# Fitting a minibinder to the endoribonuclease YoeB

The site on the bacterial endoribonuclease YoeB posed a mixed chemical problem. Acidic side chains on a helix, hydrophobic and basic ones on strands, and aromatic rings in loops all belonged to one surface. A binder had to cover the nonpolar parts while compensating any charged groups it took away from water.

Target sequence: MRLVFEDQGWEDYTSWLKNDRKMLARINRLIEDVKRDPFTGIGKPEPLKYHLPGVWSRRIDDEHRLVYLVTDKEVVILAARYHY

Starting minibinder, 90 residues: EDFVLLYFKGVAKKGDETVPVSRIVLVPVKEPPTVGTVFKVPVEAVKGKYPDMDNTYRVRIIYGGKLVSEVDLSIPADAKDFVEVKVVPQ

Here is the predicted structure of the unmutated complex.
Amino acid sequence: MRLVFEDQGWEDYTSWLKNDRKMLARINRLIEDVKRDPFTGIGKPEPLKYHLPGVWSRRIDDEHRLVYLVTDKEVVILAARYHY
Amino acid sequence: EDFVLLYFKGVAKKGDETVPVSRIVLVPVKEPPTVGTVFKVPVEAVKGKYPDMDNTYRVRIIYGGKLVSEVDLSIPADAKDFVEVKVVPQ
């Protein structure tokens, strides 16, 4: 499956480059596991079904979540950082 | 663990420049939101890479697979700290 970053996903992903290489390494592991199997694996994958069909989340850690859209061809990274 | 999903969809504007923008904020909650519930969302969460622009959003407040509320929100370029997203009657 192709990997795509939407604007927010790319912003969040690159936000870790300066100050948290461990967090970036964790996110990379999650993304590779999503590409292998978007619905099962590490980070407790959960669907966000009803108003965002095909949208899932995985835990980066206790605070941060990876939010992604699954299509038949693509995994689209929507968010990779807690924003609240 | 439950979450409210705040889905901001709209535009950022500066002068003649208009850019479509969408933002997603997941808010942890212990109970379903009701009319009058207020979420204080950091301004940087909803501005993204356009911090110096005016934002006009339609915000969908989603919980338990249902649209709880839908509100219009204007966030000026000079907004600081937090913006409030309030659950209102449909």

Nothing was measured in the lab: every structure and every effect came from computational prediction. Each round applied substitutions to the best design so far, the current lead, and was judged against it.

## Round 1: Glu1Arg and Lys49Arg

Both substitutions fell in binder loops, where Glu1 formed a salt bridge with target Arg59 and Lys49 with target Asp7. Predicted affinity rose, and this design became the current lead. Arg1 had no steady partner, while Arg49 kept the salt bridge and also lay against target Glu11. Arginine's longer reach may have helped, but either substitution could have produced the gain.

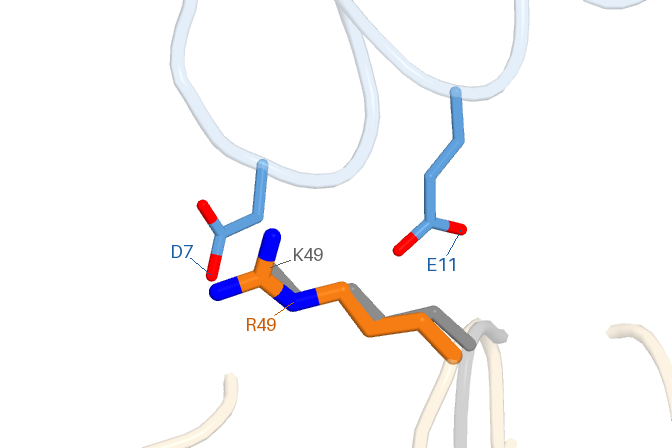
Binder Lys49Arg beside target Asp7 and Glu11, with the old side chain gray, the new one orange and target residues blue. Each close-up shows one of several predicted models, with close polar atoms joined by dashes; only those that persist from model to model count as bonds in the text.

## Round 2: Arg23His

On the binder's third strand, Arg23 rested against target Gln8 and paired with the charge of target Glu11. With histidine there, the design scored far below the current lead. It could not be placed reliably on the target. Histidine is shorter and mostly neutral, so it probably could not sustain the salt bridge.

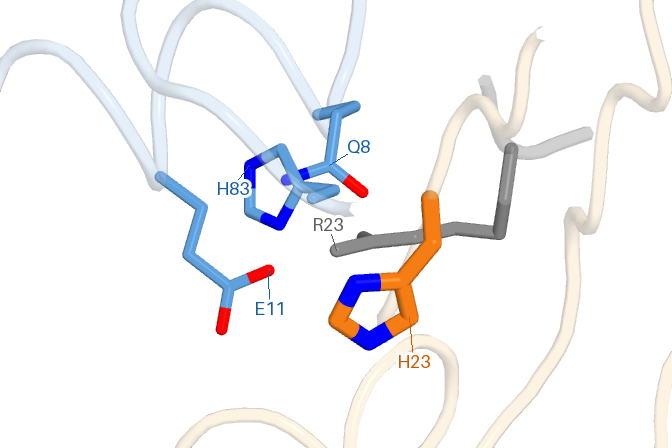
Binder Arg23His with target Gln8, Glu11 and His83.

## Round 3: Pro28Ala and Lys40Glu

Binder Pro28, on the third strand, sat against target Tyr82 and Tyr84, and the backbone of fourth-strand Lys40 hydrogen-bonded to the latter. Predicted binding was reduced, and no dependable bound structure emerged. Losing the proline ring's fit against the tyrosines was one plausible cause, and the charge reversal another.

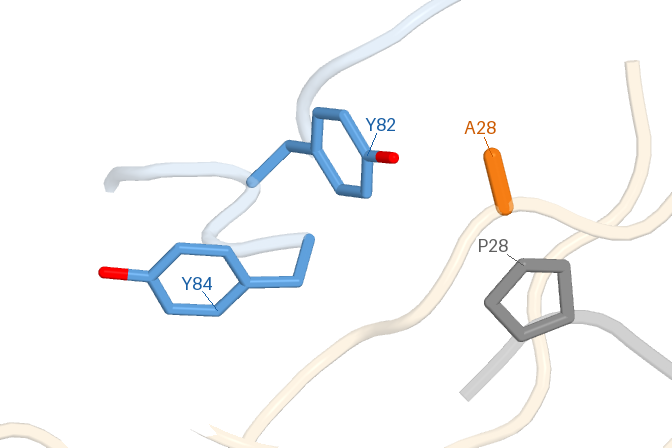
Binder Pro28Ala with target Tyr82 and Tyr84.

## Round 4: Arg49Tyr

Tyrosine replaced the binder's loop Arg49, which bridged to target Asp7 and touched target Glu11. Predicted binding was essentially unchanged, so arginine stayed. The ring lay against both acidic residues, and the tyrosine hydrogen-bonded to the Glu11 backbone, perhaps making up for the lost salt bridge.

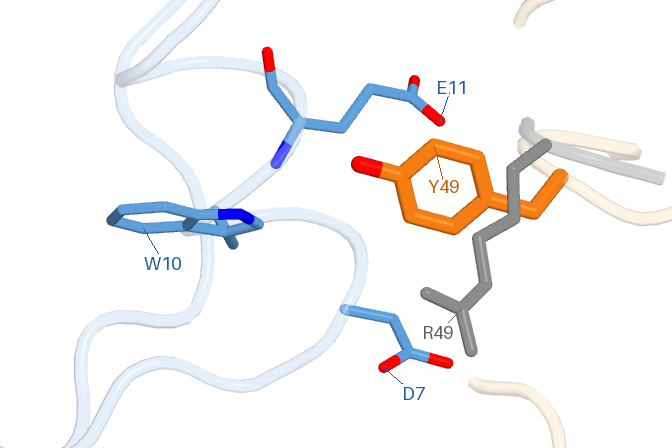
Binder Arg49Tyr with target Asp7, Trp10 and Glu11.

## Round 5: Val11Thr

Val11, on the binder's second strand, had no lasting contact with the target. The threonine variant ranked about level with the current lead and was not kept. Threonine found no partner either, as might be expected of a similarly shaped residue outside the interface.

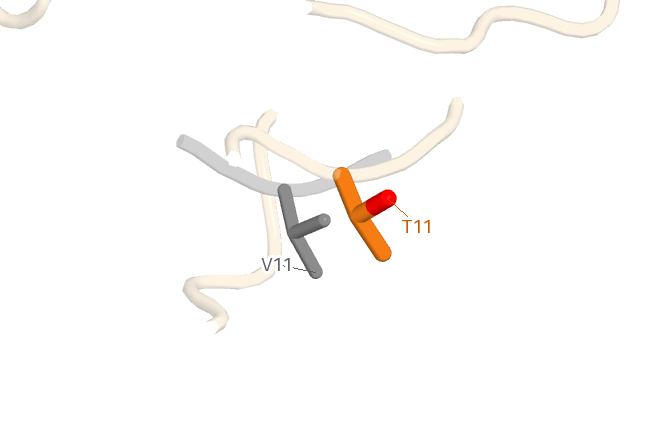
Binder Val11Thr, with no target residue close enough to draw.

## Round 6: Ile62Leu

Binder Ile62, on the fifth strand, leaned on target His51. Exchanging it for leucine left predicted affinity about the same, and isoleucine was retained. Leucine met the same histidine, suggesting that this contact tolerated either branching pattern.

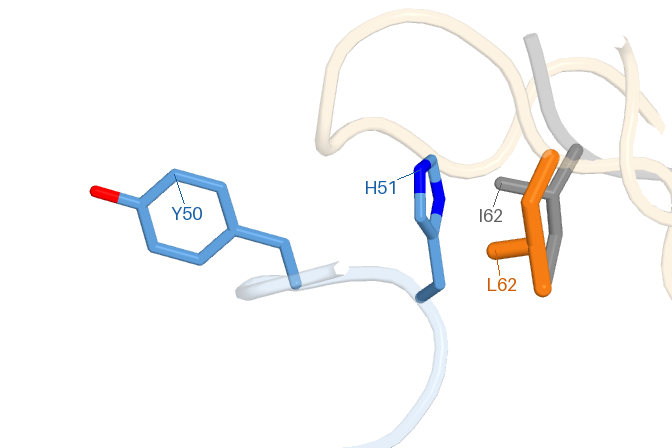
Binder Ile62Leu with target Tyr50 and His51.

## Round 7: Ile24Thr and Gly65Trp

Ile24, on the binder's third strand, touched target Leu78 and hydrogen-bonded through its backbone to target Gln8. Binder Gly65, in a loop, grazed target Tyr50 and His51. Predicted affinity fell sharply, leaving the bound arrangement uncertain. Threonine may have weakened hydrophobic packing, or tryptophan may have been too bulky for a glycine's place.

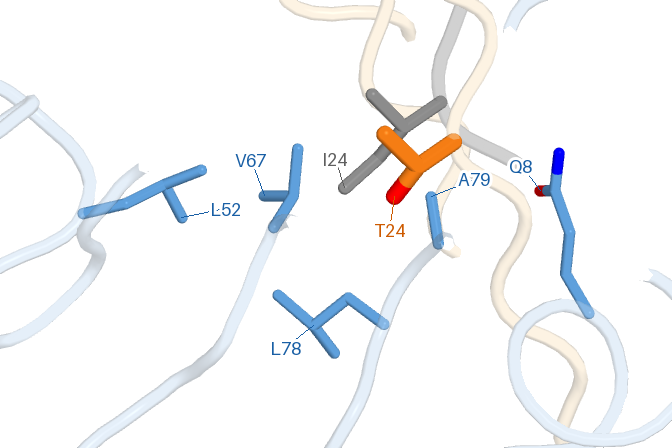
Binder Ile24Thr with target Gln8, Leu52, Val67, Leu78 and Ala79.

## Round 8: Ile24Asn and Ile62Ala

This round replaced binder Ile24, which contacted target Gln8 and Leu78, and binder Ile62, which met target His51. The design ranked far lower, with no trustworthy structure to inspect. Both substitutions removed nonpolar surface, a likely cost, although their shares could not be separated.

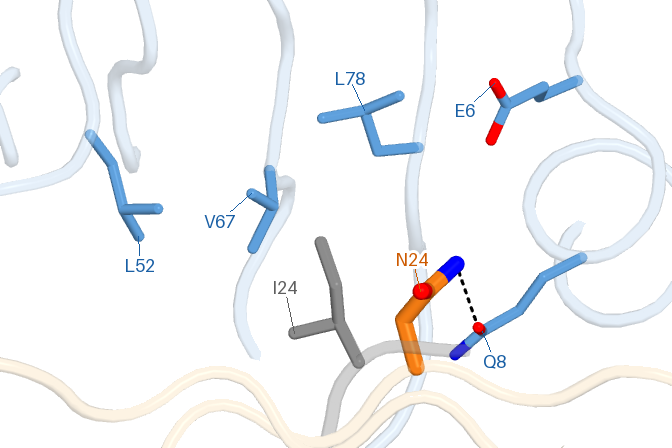
Binder Ile24Asn with target Glu6, Gln8, Leu52, Val67 and Leu78.

## Round 9: Arg23Ala and Val25Ala

On the binder's third strand, Arg23 engaged target Gln8 and Glu11, while Val25 rested on target Tyr84. Trimming both to alanine was predicted to destabilize the complex greatly. No convincing placement was found. Methyl groups presumably replaced neither the salt bridge nor the packing, and round 2 suggested that losing Arg23 might have sufficed.

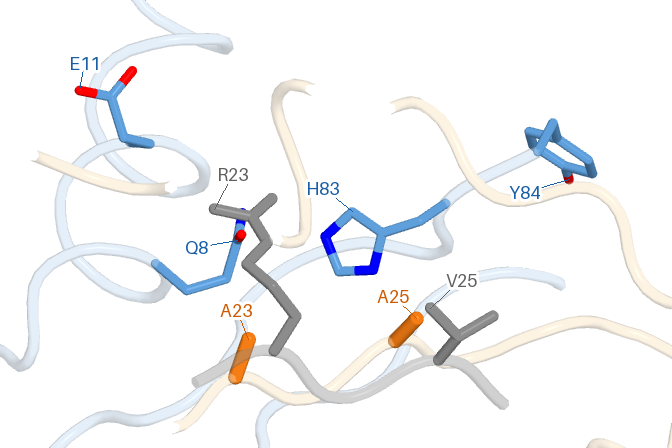
Binder Arg23Ala and Val25Ala with target Gln8, Glu11, His83 and Tyr84.

## Round 10: Ser22Arg

Ser22, also on the binder's third strand, only brushed target Glu6 and Gln8. The arginine variant scored above the current lead and replaced it. Arg22 formed a salt bridge with target Glu6, and binder Ile24 gained contact with target Val67. Here the credit belonged to one substitution, whose long, positive side chain apparently reached an acid that serine could hardly use.

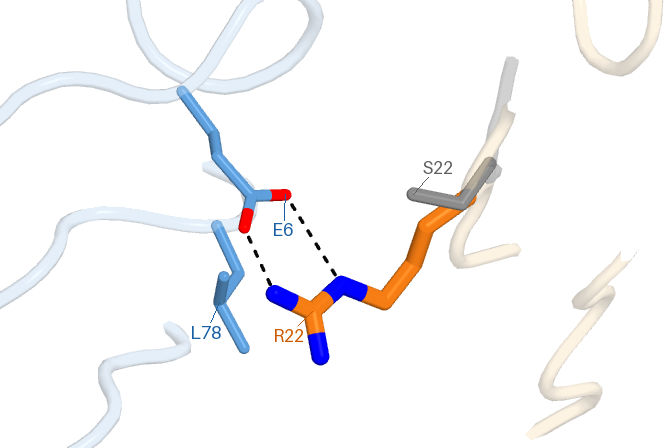
Binder Ser22Arg with target Glu6 and Leu78.

## Round 11: Phe39Tyr

Phe39, on the binder's fourth strand, made glancing contact with target Tyr84. Adding a hydroxyl reduced predicted binding. The new tyrosine touched that residue just as lightly, so the contacts did not explain the loss.

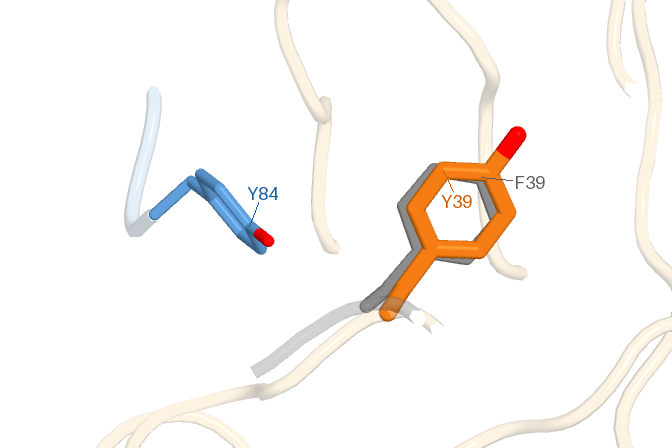
Binder Phe39Tyr with target Tyr84.

## Round 12: Arg1Glu, Arg49Lys and Lys66Asp

In the current lead, the Arg1 backbone hydrogen-bonded to target Arg65, Arg49 lay against target Asp7, and sixth-strand Lys66 skimmed target His51. The triple substitution ranked lower. Glu1 formed salt bridges with target Arg59 and Arg65, binder Lys49 bridged to target Asp7, and Asp66 remained peripheral. However, binder Ile24 lost contact with target Val67 and Ala79. That packing may have been worth more than the new ion pairs, which must compete with water.

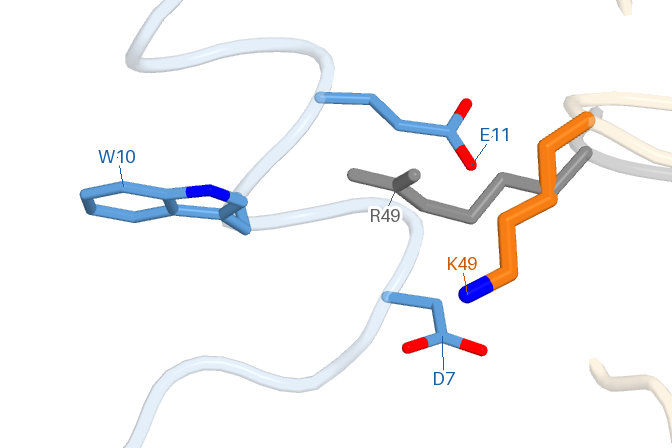
Binder Arg49Lys with target Asp7, Trp10 and Glu11.

## Round 13: Leu26Lys, Ala45Thr and Arg60Thr

The binder's third-strand Leu26 touched target Arg65, its helical Ala45 touched target His83, and its fifth-strand Arg60 hydrogen-bonded to the backbone of target His51. Predicted affinity fell, and the binder sat differently. Lys26 paired with target Asp12, contacted target Gln8 and Tyr84, and hydrogen-bonded to the target's Arg81 backbone. Thr45 had no steady partner, and Thr60 met target Leu52. A charge at position 26 may have encouraged the shift, though it was not tested alone.

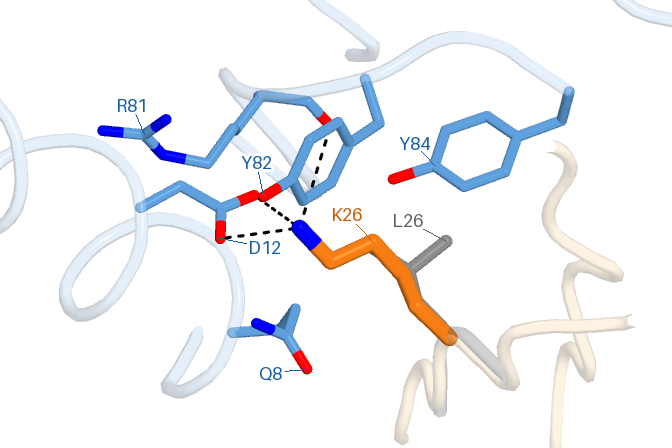
Binder Leu26Lys with target Gln8, Asp12, Arg81, Tyr82 and Tyr84, the old binder overlaid on the new pose.

## Round 14: Tyr7Leu, Leu26Gln and Leu67Ser

Binder Tyr7, on the first strand, lay against target Leu52, and Leu26 against target Arg65. Sixth-strand Leu67 held target His51 through packing and a backbone hydrogen bond. The variant scored far below the current lead. In a changed binding arrangement, Leu7 met target Leu78, Gln26 met target Leu52 and Pro53, and Ser67 grazed target Glu6. Losing so much nonpolar surface probably undermined the original fit.

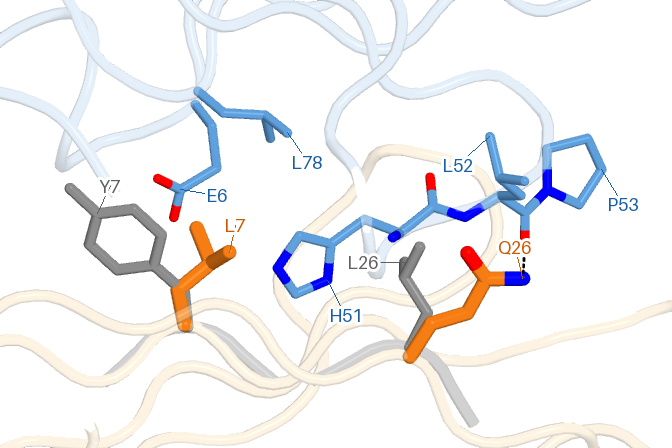
Binder Leu26Gln and Tyr7Leu with target Glu6, His51, Leu52, Pro53 and Leu78, the old binder overlaid on the new pose.

## Round 15: Arg49Lys and Tyr63His

Binder Arg49 rested on target Asp7, while fifth-strand Tyr63 had no persistent target contact. Predicted binding improved, and both substitutions were carried forward. Binder Lys49 added a salt bridge to its packing against Asp7, and His63 stayed off the interface. Elsewhere, binder Arg1 paired with target Glu63 and binder Leu26 reached target Tyr82. These additions may have helped, but lysine alone could not be credited, having also appeared in round 12's loss.

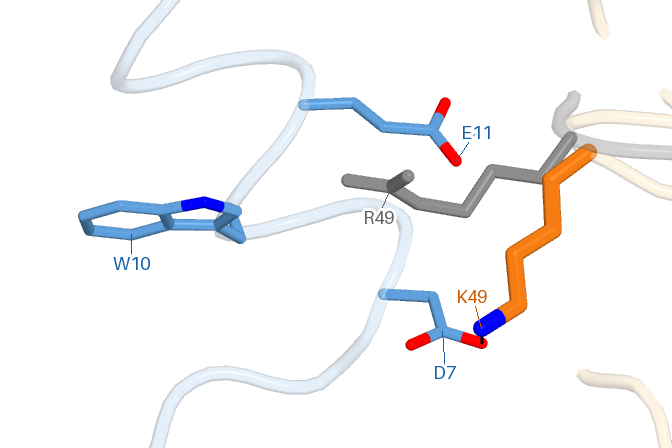
Binder Arg49Lys with target Asp7, Trp10 and Glu11.

## Round 16: Glu44Lys and Ala45Ser

In the binder's helix, Glu44 had no regular target partner and Ala45 sat against target His83. Together, the substitutions were predicted to destabilize the complex severely. Lys44 lay on target Tyr82, which Ser45 scarcely reached. Binder Leu26 lost its packing with that tyrosine, binder Lys49 its packing with target Asp7, and binder Leu67 its hydrogen bond to target His51. The disturbance seemed to have spread across the interface.

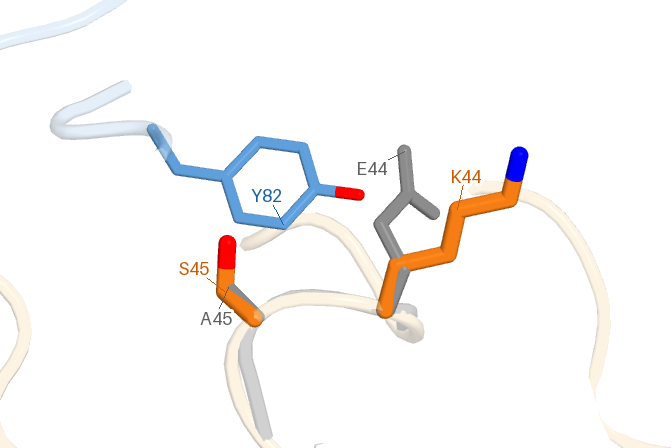
Binder Ala45Ser and Glu44Lys with target Tyr82, the old binder overlaid on the new pose.

## Round 17: Glu44Lys

Binder Glu44, without a steady target contact, was now changed alone. Predicted affinity held about even, and the current lead stayed. Lys44 found no partner, and binder Arg1 lost its backbone hydrogen bond to target Arg65. The previous loss therefore appeared to require Ser45, alone or combined with Lys44.

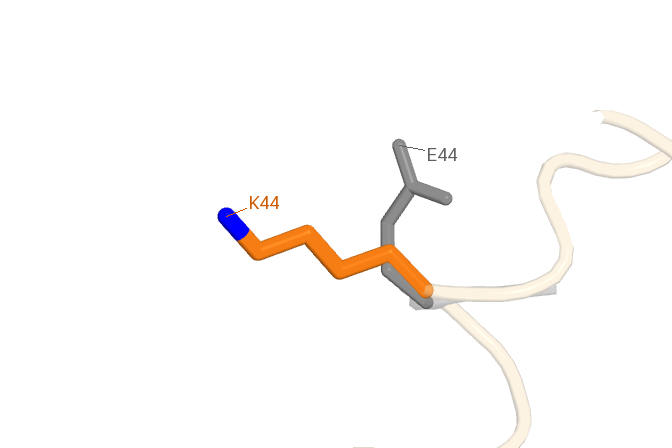
Binder Glu44Lys, with no target residue close enough to draw.

## Round 18: Phe3Asp, Ala45Ser and Arg60Glu

Phe3, on the binder's first strand, lay against target Glu63 and Arg65. Binder Ala45 touched target His83, and binder Arg60 hydrogen-bonded to the target's His51 backbone. Predicted affinity rose greatly, making this design the current lead.

Ser45 kept the His83 contact and hydrogen-bonded to its backbone. Asp3 only brushed target Arg65, as Glu60 did target Lys49. Binder Arg1 traded its earlier bonds for hydrogen bonds to the backbones of target Asp62 and Glu63, coming near the like charge of target Arg65, and binder Tyr7 left target Leu52. The new acids may have complemented nearby positive charges, but no substitution was isolated. Given round 16, serine's effect seemed to depend on the accompanying changes.

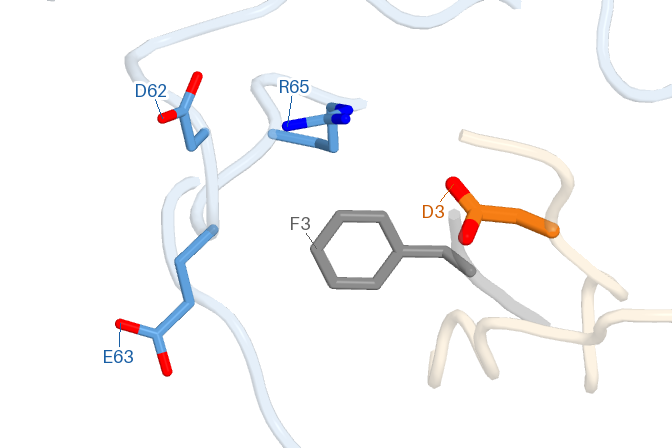
Binder Phe3Asp with target Asp62, Glu63 and Arg65.

## The final design

Round 18 gave the best design overall, ranking far higher than the start with a confidently predicted interface. It carried Glu1Arg, Phe3Asp, Ser22Arg, Ala45Ser, Arg60Glu and Tyr63His, while position 49 had returned to lysine.

Final sequence: RDDVLLYFKGVAKKGDETVPVRRIVLVPVKEPPTVGTVFKVPVESVKGKYPDMDNTYRVEIIHGGKLVSEVDLSIPADAKDFVEVKVVPQ

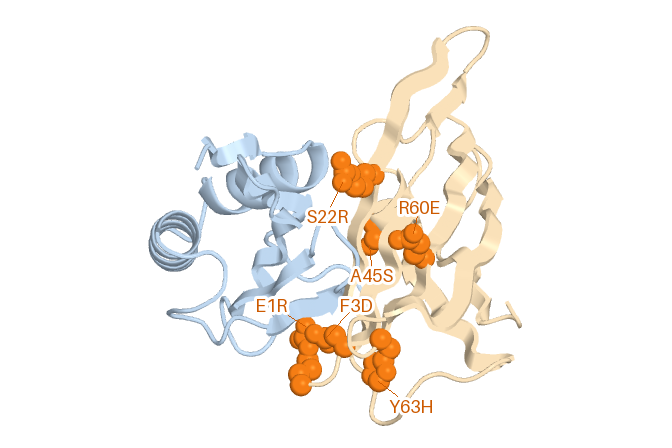
The whole final complex, with the target pale blue, the binder pale orange and side chains that differ from the start as orange spheres.

## What YoeB wants from a binder

The predictions favored an interface carried by the binder's third strand. Long, positive side chains at positions 22 and 23 paired with target Glu6 and Glu11, and single substitutions supported arginine at both. Hydrophobic residues followed: Ile24 against target Val67, Leu78 and Ala79, Leu26 against target Leu48, Arg65 and Val67, and Val25, Val27 and Pro28 against the target's aromatic tail, Tyr82 to Tyr84. Evidence for these came only from modelled contacts and combined substitutions.

The edges allowed more choice. Binder position 49 accommodated lysine, arginine or tyrosine, and position 62 isoleucine or leucine. The best prediction combined Arg1, acids at 3 and 60, and a small serine at 45, though their individual value remained unresolved.

The predictions disfavored tyrosine at binder position 39, Lys44 together with Ser45, shorter residues at 23, and combinations that made 24 or 26 polar. Extra salt bridges did not rescue designs in which the central hydrophobic packing was disturbed.